The target is CheW, a bacterial coupling protein that links chemoreceptors to the kinase CheA. Its site is built mostly from strands, with hydrophobic side chains bordered by charged ones and a short helical stretch alongside.

Target sequence: MTDSRLISFHVGDCDFAVPLSEIREIVAAVSVTPVPDGRLPLEGLMVYRGGQALPVFSLLGALGRDSESGGSLIVVSELGPAFVGFRVEGIGGVVDGVQGDRLDEYHGELKGRAGAIEGTFESGDRSMIVLSLSAVFQEVVR

Starting binder, a nanobody: QVQLVESGGGLVQAGGSLRLSCAASGSTISDYITGWYRQAPGKQRELVAAIFSSGFILYADSVKGRFTLSRDNAKNTVYLQMNSLKPEDTAVYYCNVDRGTDYWGQGTQVTVSS

Co-folded model of the target and the binder:
Amino acid sequence: MTDSRLISFHVGDCDFAVPLSEIREIVAAVSVTPVPDGRLPLEGLMVYRGGQALPVFSLLGALGRDSESGGSLIVVSELGPAFVGFRVEGIGGVVDGVQGDRLDEYHGELKGRAGAIEGTFESGDRSMIVLSLSAVFQEVVR
Amino acid sequence: QVQLVESGGGLVQAGGSLRLSCAASGSTISDYITGWYRQAPGKQRELVAAIFSSGFILYADSVKGRFTLSRDNAKNTVYLQMNSLKPEDTAVYYCNVDRGTDYWGQGTQVTVSS
């Protein structure tokens, strides 16, 4: 990981930290339309900038846990030629100075193949799970 | 050419206020992530506050409730209102625009005396 600036956010009972470089935008979750025959982790489509369809994914679903959506915010990433959204419940703050070899190994129940979960660290009383959204998306498209 | 010109820094007593301005040219800042970073002597540059194109604003925990970031799209300018200043806020403050590549201003010194 070359970017040490992380943004924290909440989804369910999990706190995640994601490189700021992987976040294009944070928008309100409005009019997410479920697709016919859609399966988690895909929650639906949303209109984004200039009328483009933005696929919106459950972040916990992409990491192998069934989770009900309750979040009002979408973290938008530009992943290759596409924009992709991840629904979140809240945005925490900025975490600087965390490096990969300072992370503890993740031992929880989320499934993080291909390096989606990079590790964990403690911030105050909370354990933060460090994610790569690009790697999370790779899990989704497999 | 993106150019960023900061102003509003200076010397202030603890508990005081300052308002920083960053006027941009060569880029429409409402299209990008724009904000303020700071660097104290001997420390790494850290994000203070950023505003996304959508208008969503992030703050560092150390400044939440004391600092307010705002954007005036007509003037292509961002502002940082800094209230209840502490000696720990002493730093050079840099305006930033992230267009995939970071663009930085020259910096403006903020010094908070106890």
């Amino acid at each position: 990981m070359t970017d040490s600036r992380l943004i924290s956010f909440h989804v369910g009972d999990c706190d995640f930290a994601v490189p700021l470089s992987e976040i294009r935008e944070i928008v309100a979750a409005v009019s997410v339309t479920p697709v016919p025959d859609g399966r988690l982790p895909l929650e639906g489509l949303m209109v984004y900038r200039g009328g483009q369809a933005l696929p919106v994914f459950s972040l916990l679903g992409a990491l192998g846990r069934d989770s009900e959506s309750g979040g009002s915010l979408i973290v938008v990433s530009e992943l290759g030629p596409a924009f992709v959204g991840f629904r979140v419940e809240g945005i925490g703050g900025v975490v600087d100075g965390v490096q990969g070899d300072r992370l503890d190994e993740y031992h929880g129940e989320l499934k993080g193949r291909a390096g989606a979960i990079e590790g964990t660290f403690e911030s105050g009383d909370r354990s933060m799970i460090v994610l790569s959204l690009s790697a999370v998306f790779q899990e989704v498209v497999r | 050419q993106v150019q960023l010109v900061e102003s509003g820094g200076g010397l202030v007593q603890a508990g005081g206020s300052l308002r920083l301005s960053c006027a941009a040219s060569g880029s429409t800042i409402s299209d990008y992530i724009t904000g303020w970073y700071r660097q104290a002597p001997g420390k790494q540059r850290e994000l203070v506050a950023a505003i996304f194109s959508s208008g969503f604003i992030l703050y560092a925990d150390s400044v939440k409730g004391r600092f307010t970031l705002s954007r005036d799209n007509a003037k292509n300018t961002v502002y940082l209102q800094m209230n209840s200043l502490k000696p720990e806020d002493t730093a050079v403050y840099y305006c930033n625009v992230d267009r995939g590549t970071d663009y930085w201003g020259q910096g403006t010194q903020v010094t908070v005396s106890s």

Both chains are numbered sequentially, without antibody numbering conventions. All structures and binding changes here are computed, and none is measured at the bench.

In the starting model, the binder's CDR2 lies against the target segment from I23 to I26. Framework Y37 and D102 of CDR3 meet target R5, and framework L47 rests on target V94.

The first mutant carries I33T and S54D. In CDR1, I33 only grazes target I23 and R24, while S54 in CDR2 hydrogen-bonds to target E25 and to the backbone of I26. The predicted verdict is greatly reduced binding. No reliable pose emerges. An aspartate beside E25 may be repelled, although the two edits cannot be separated.

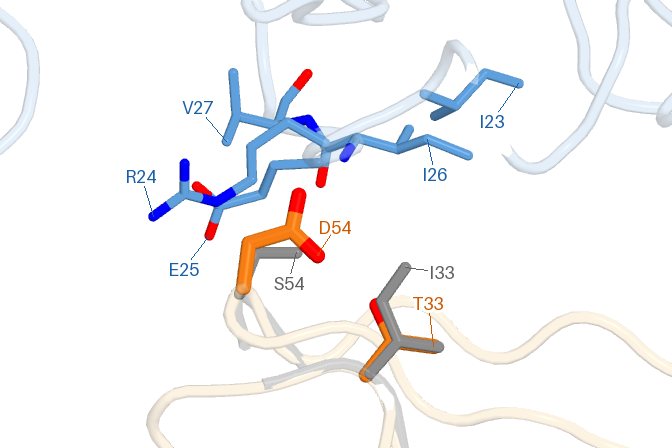
S54D and I33T on the earlier pose near target I23 to V27, with old side chains gray, new ones orange and target residues blue. These views use one predicted model apiece and draw its polar contacts as dashes; only those that persist from model to model count as bonds in the text.

The next mutant pairs I33L with D98Y. I33 has only its glancing contacts, and D98 in CDR3 has no steady partner. This binder is predicted to outperform the starting design by a wide margin. Both new side chains pack against target L20, and the pose shifts. Binder E46 leaves the like-charged target D96, though R99 approaches target R24 and some contacts around target I7 and G92 are lost. Covering the hydrophobic L20 plausibly drives the gain. Both edits are carried forward.

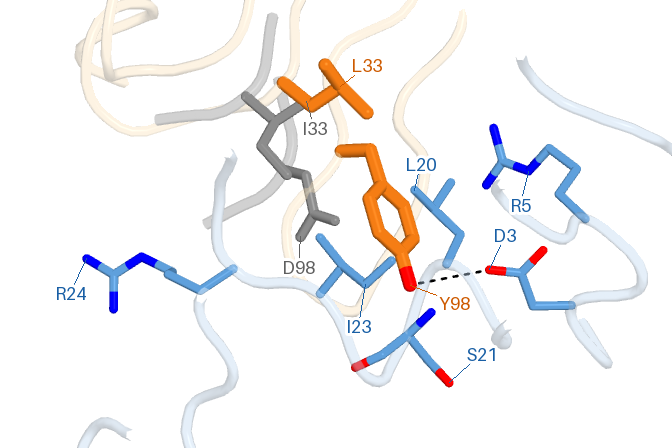
D98Y and I33L with target R5, L20, S21, I23 and R24.

S54K replaces the serine that bonds to target E25 and I26. The mutant is expected to bind much less tightly than the best design so far. The model cannot place it with confidence. Lysine could complement E25 in charge, but is probably too long for a position so near the target's backbone.

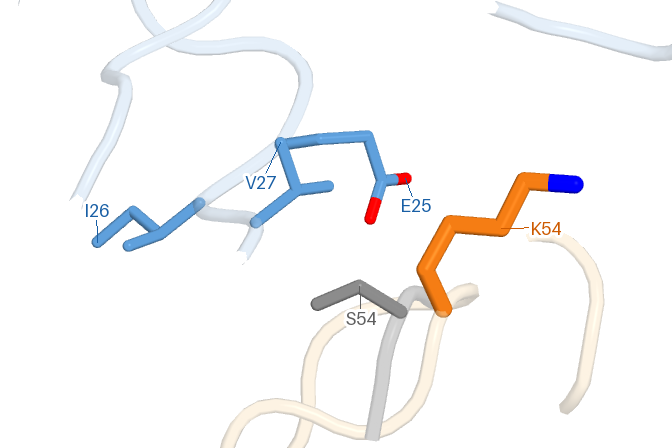
S54K beside target E25, I26 and V27.

F52V and S53G alter neighbors in CDR2. F52 packs against target I23, E25 and I26, while S53 brushes target E25 and R49. Together the edits sharply weaken predicted binding, leaving no dependable pose. Valine offers less surface than the ring and glycine may loosen the loop, so either could be responsible.

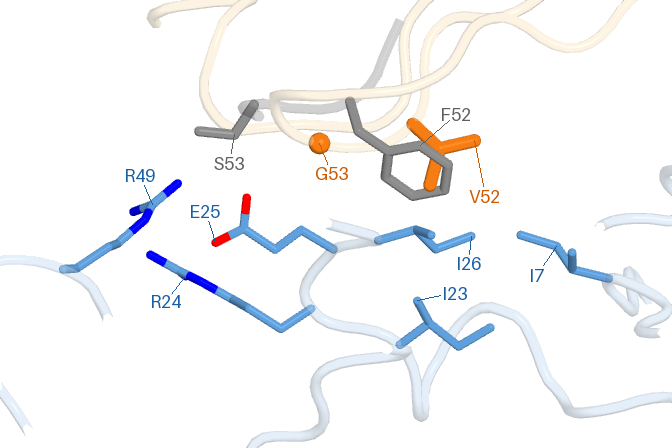
F52V and S53G with target I7, I23 to I26 and R49.

S54I exchanges the serine, with its bonds to target E25 and I26, for a branched hydrocarbon. The computed verdict is much poorer binding. Isoleucine packs against target I26, V27 and L73, but both hydrogen bonds disappear, the pose shifts and binder F56 loses target I26. The extra packing apparently cannot replace the serine's close polar fit.

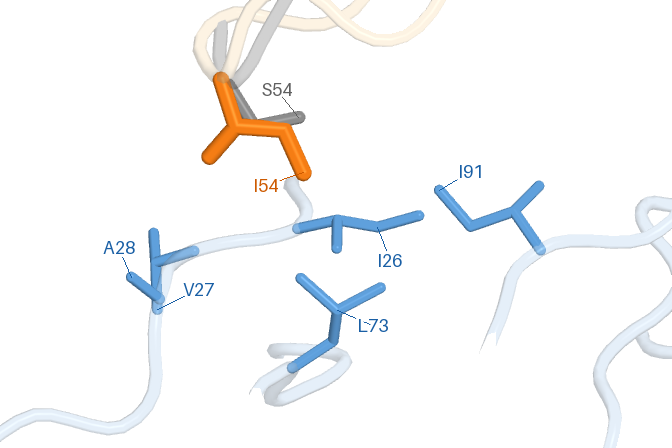
S54I near target I26, V27, A28, L73 and I91, with the old binder laid onto the new pose.

Another mutant combines S54I with Y98M, changing the same serine and the tyrosine that rests on target L20. In the model it falls far short of the best design so far and finds no convincing pose. Because S54I is costly alone, this says little about methionine at 98.

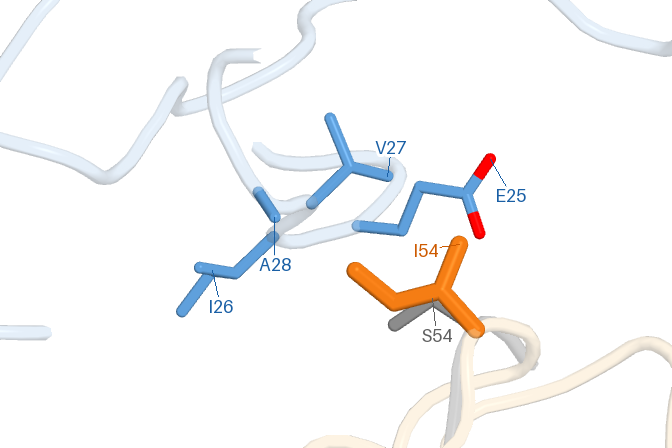
S54I on the earlier pose, beside target E25 to A28.

L58A shortens a CDR2 leucine that packs against target I91. The mutant is predicted to bind more tightly than the best design so far. Alanine sits against target G93, binder L47 gains packing and a backbone hydrogen bond with target D96, and F52 reaches target I7, although Y98 eases off target L20. A small side chain probably lets the binder settle closer to this strand. L58A is kept.

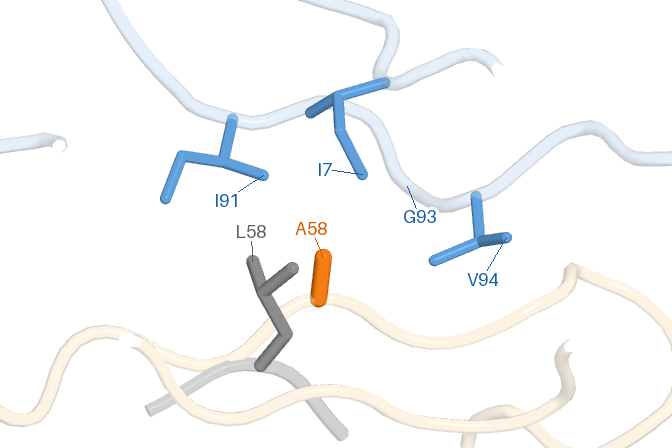
L58A with target I7, I91, G93 and V94.

Y59V and D102N come next. Y59 in CDR2 shares a backbone-to-backbone hydrogen bond with target V94, and D102 forms a salt bridge with target R5. The pair greatly weakens modelled binding, and no trustworthy pose remains. Valine retains the backbone groups, whereas asparagine loses the charge, making D102N the likelier but unproven cause.

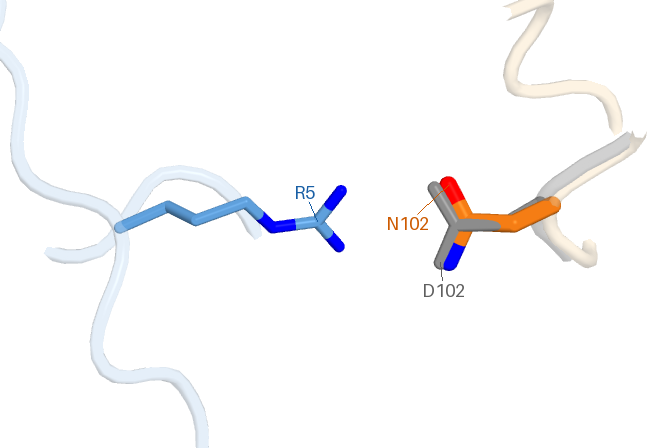
D102N on the earlier pose, beside target R5.

F52Q and F56W change two CDR2 rings. F52 covers target I7, L20, I23 and I26, and F56 covers target I26, V27, A28, L73 and I91. The predicted verdict is a large loss of binding, with the pose unresolved. Glutamine may be too polar for this hydrophobic surface, or tryptophan too bulky.

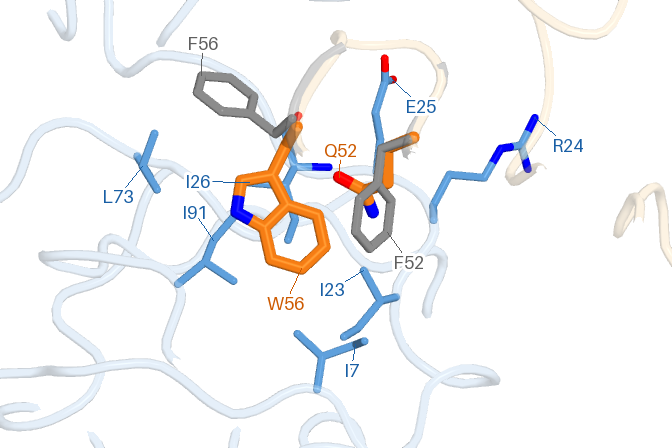
F56W and F52Q on the earlier pose, with target I7, I23 to I26, L73 and I91.

The following mutant carries F52L and R99N. F52 fills the same hydrophobic patch, while R99 in CDR3 has no lasting contact. This binder is computed to underperform the best design so far by a wide margin, and it has no reliable pose. Since R99 does little at the interface, suspicion falls on leucine, which lacks the ring's broad, flat face.

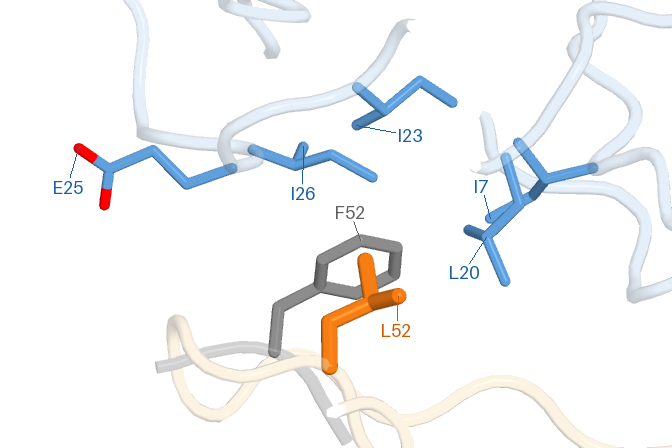
F52L with target I7, L20, I23, E25 and I26.

S53G and F56K alter a serine that now hydrogen-bonds to target E25 and the ring spanning target I26 to A28, L73 and I91. The mutant is expected to bind far less tightly than the best design so far. Glycine loses the bond, lysine keeps only target I26 and L73, and binder L47 stops packing on target D96. Both the missing bond and a charge amid hydrophobic groups could contribute.

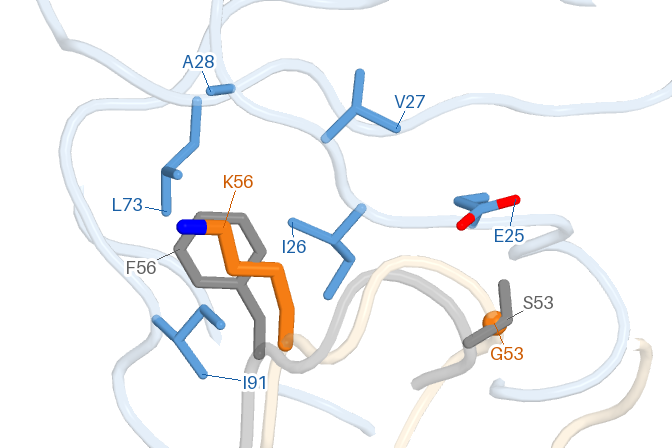
F56K and S53G with target E25 to A28, L73 and I91.

F56L changes that ring alone, over the same target patch. The edit strongly weakens predicted binding. Leucine holds target I26 and I91 but no longer packs on V27, A28 or L73. Hydrophobicity alone seems insufficient here, and the breadth of phenylalanine appears to matter.

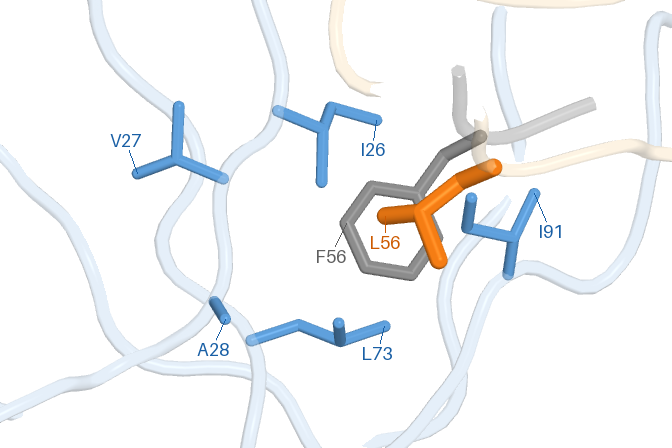
F56L with target I26, V27, A28, L73 and I91.

D102A removes the carboxylate paired with target R5. The modelled verdict is greatly reduced binding, without a confident placement. As a lone edit, it suggests that the salt bridge anchors the complex.

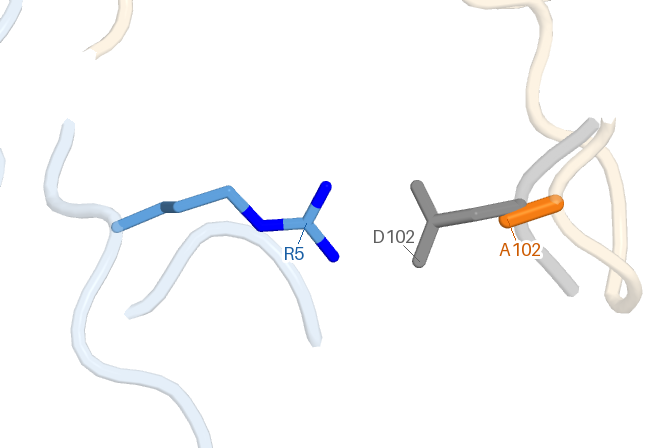
D102A on the earlier pose, beside target R5.

I57Y enlarges a CDR2 residue that only skims target I91. This binder roughly matches the best design so far in predicted binding. Tyrosine makes just as little contact, probably because the side chain points away from the interface. The edit is not kept.

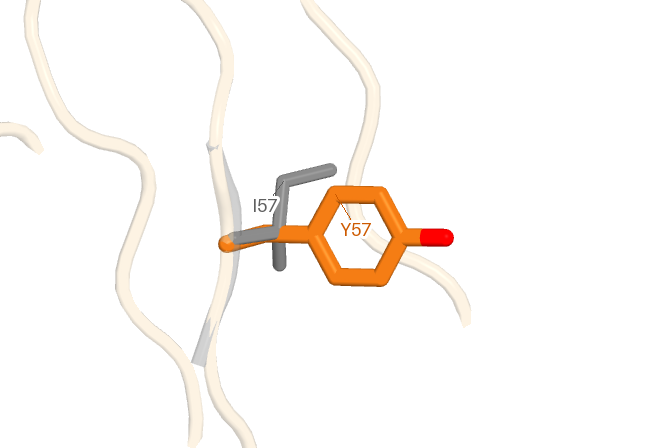
I57Y, with no target residue close enough to be drawn.

S53R and Y98T replace the serine bonded to target E25 and a tyrosine that now lightly touches target R5, L20 and S21. The mutant is predicted to bind much less tightly than the best design so far. Arginine lands near target R24 and R49, threonine finds no steady partner, and binder L47 loses its packing on target D96. Repulsion between the arginines is a likely factor, though losing the tyrosine may add to it.

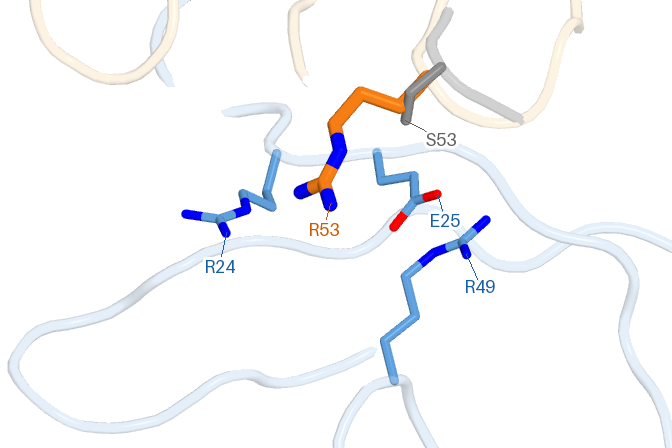
S53R with target R24, E25 and R49.

D102T puts a hydroxyl side chain in place of the aspartate bridging to target R5. The edit sharply weakens computed binding and leaves the pose uncertain. Asparagine, alanine and threonine all lack a negative charge, which is probably what R5 requires.

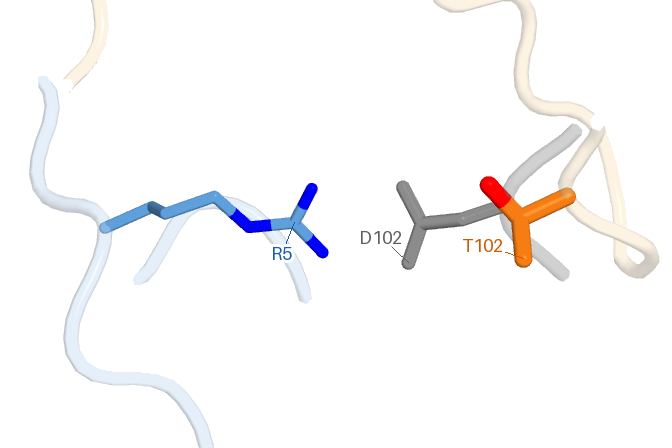
D102T on the earlier pose, beside target R5.

R99F replaces the arginine that has no steady target contact. The predicted verdict is essentially unchanged binding. Phenylalanine finds no partner either, suggesting a tolerant position, and the arginine stays.

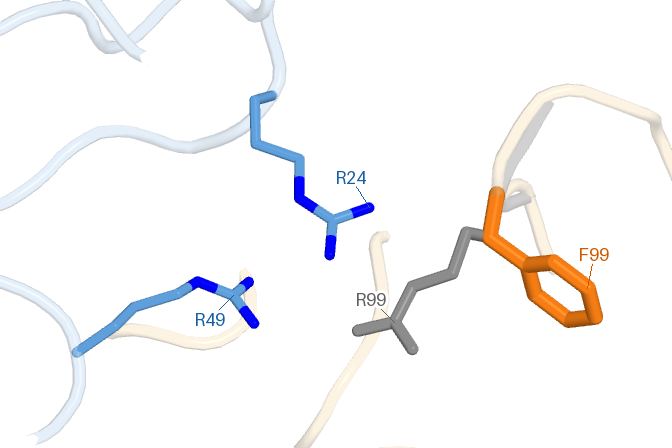
R99F with target R24 and R49.

L33I and I57V restore the original CDR1 residue and trim a CDR2 side chain. L33 packs against target L20, and I57 scarcely meets target I91. This binder is predicted to outperform the best design so far. Both positions keep the same contacts, while binder Y98 regains target L20 and S54 packs on target V27. A subtle reseating may explain the gain, but the contacts do not reveal which edit is responsible. Both are kept.

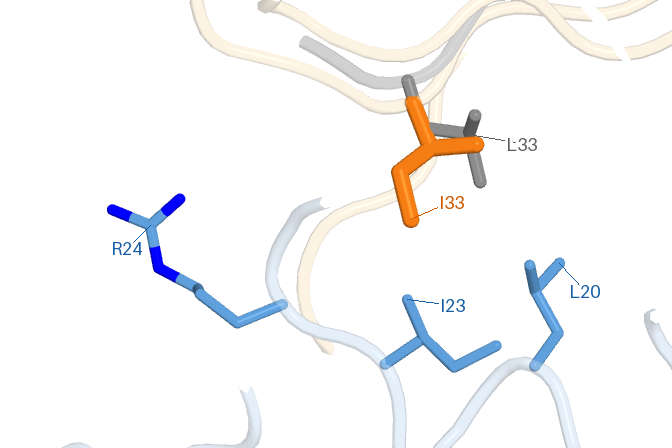
L33I with target L20, I23 and R24.

This mutant is the best overall. It differs from the start by I57V, L58A and D98Y, and has a confidently modelled interface and far better predicted binding.

Final sequence: QVQLVESGGGLVQAGGSLRLSCAASGSTISDYITGWYRQAPGKQRELVAAIFSSGFVAYADSVKGRFTLSRDNAKNTVYLQMNSLKPEDTAVYYCNVYRGTDYWGQGTQVTVSS

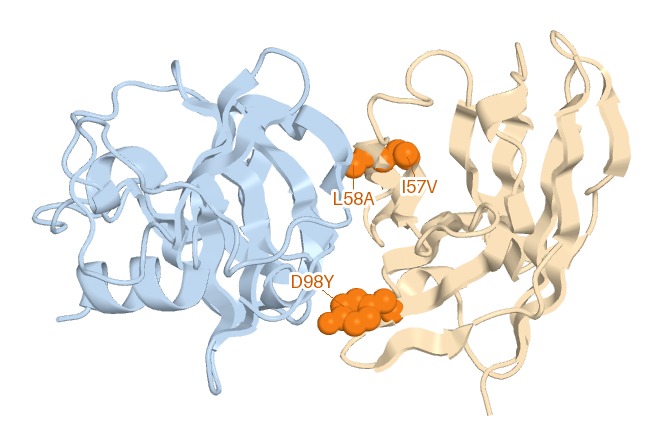
The final complex, with the target pale blue, the binder pale orange and side chains that differ from the start as orange spheres.

The predictions favor a binder that covers CheW's hydrophobic surface with phenylalanines at 52 and 56 and pairs aspartate 102 with target R5, beside the binder's Y37. The evidence is direct for 56 and 102, while 52 is only ever changed alongside another residue. Serine suits 54, where it bonds to the backbone of target I26, and alanine suits 58, against target G93, with binder L47 and Y59 bonding to the backbone nearby. Isoleucine at 33 and tyrosine at 98 cover target L20. Positions 57 and 99 appear more forgiving. The predictions argue against neutralizing 102, shrinking either phenylalanine, putting bulk or charge at 54 and, less certainly, replacing serine 53, especially with a positive residue near target R24 and R49.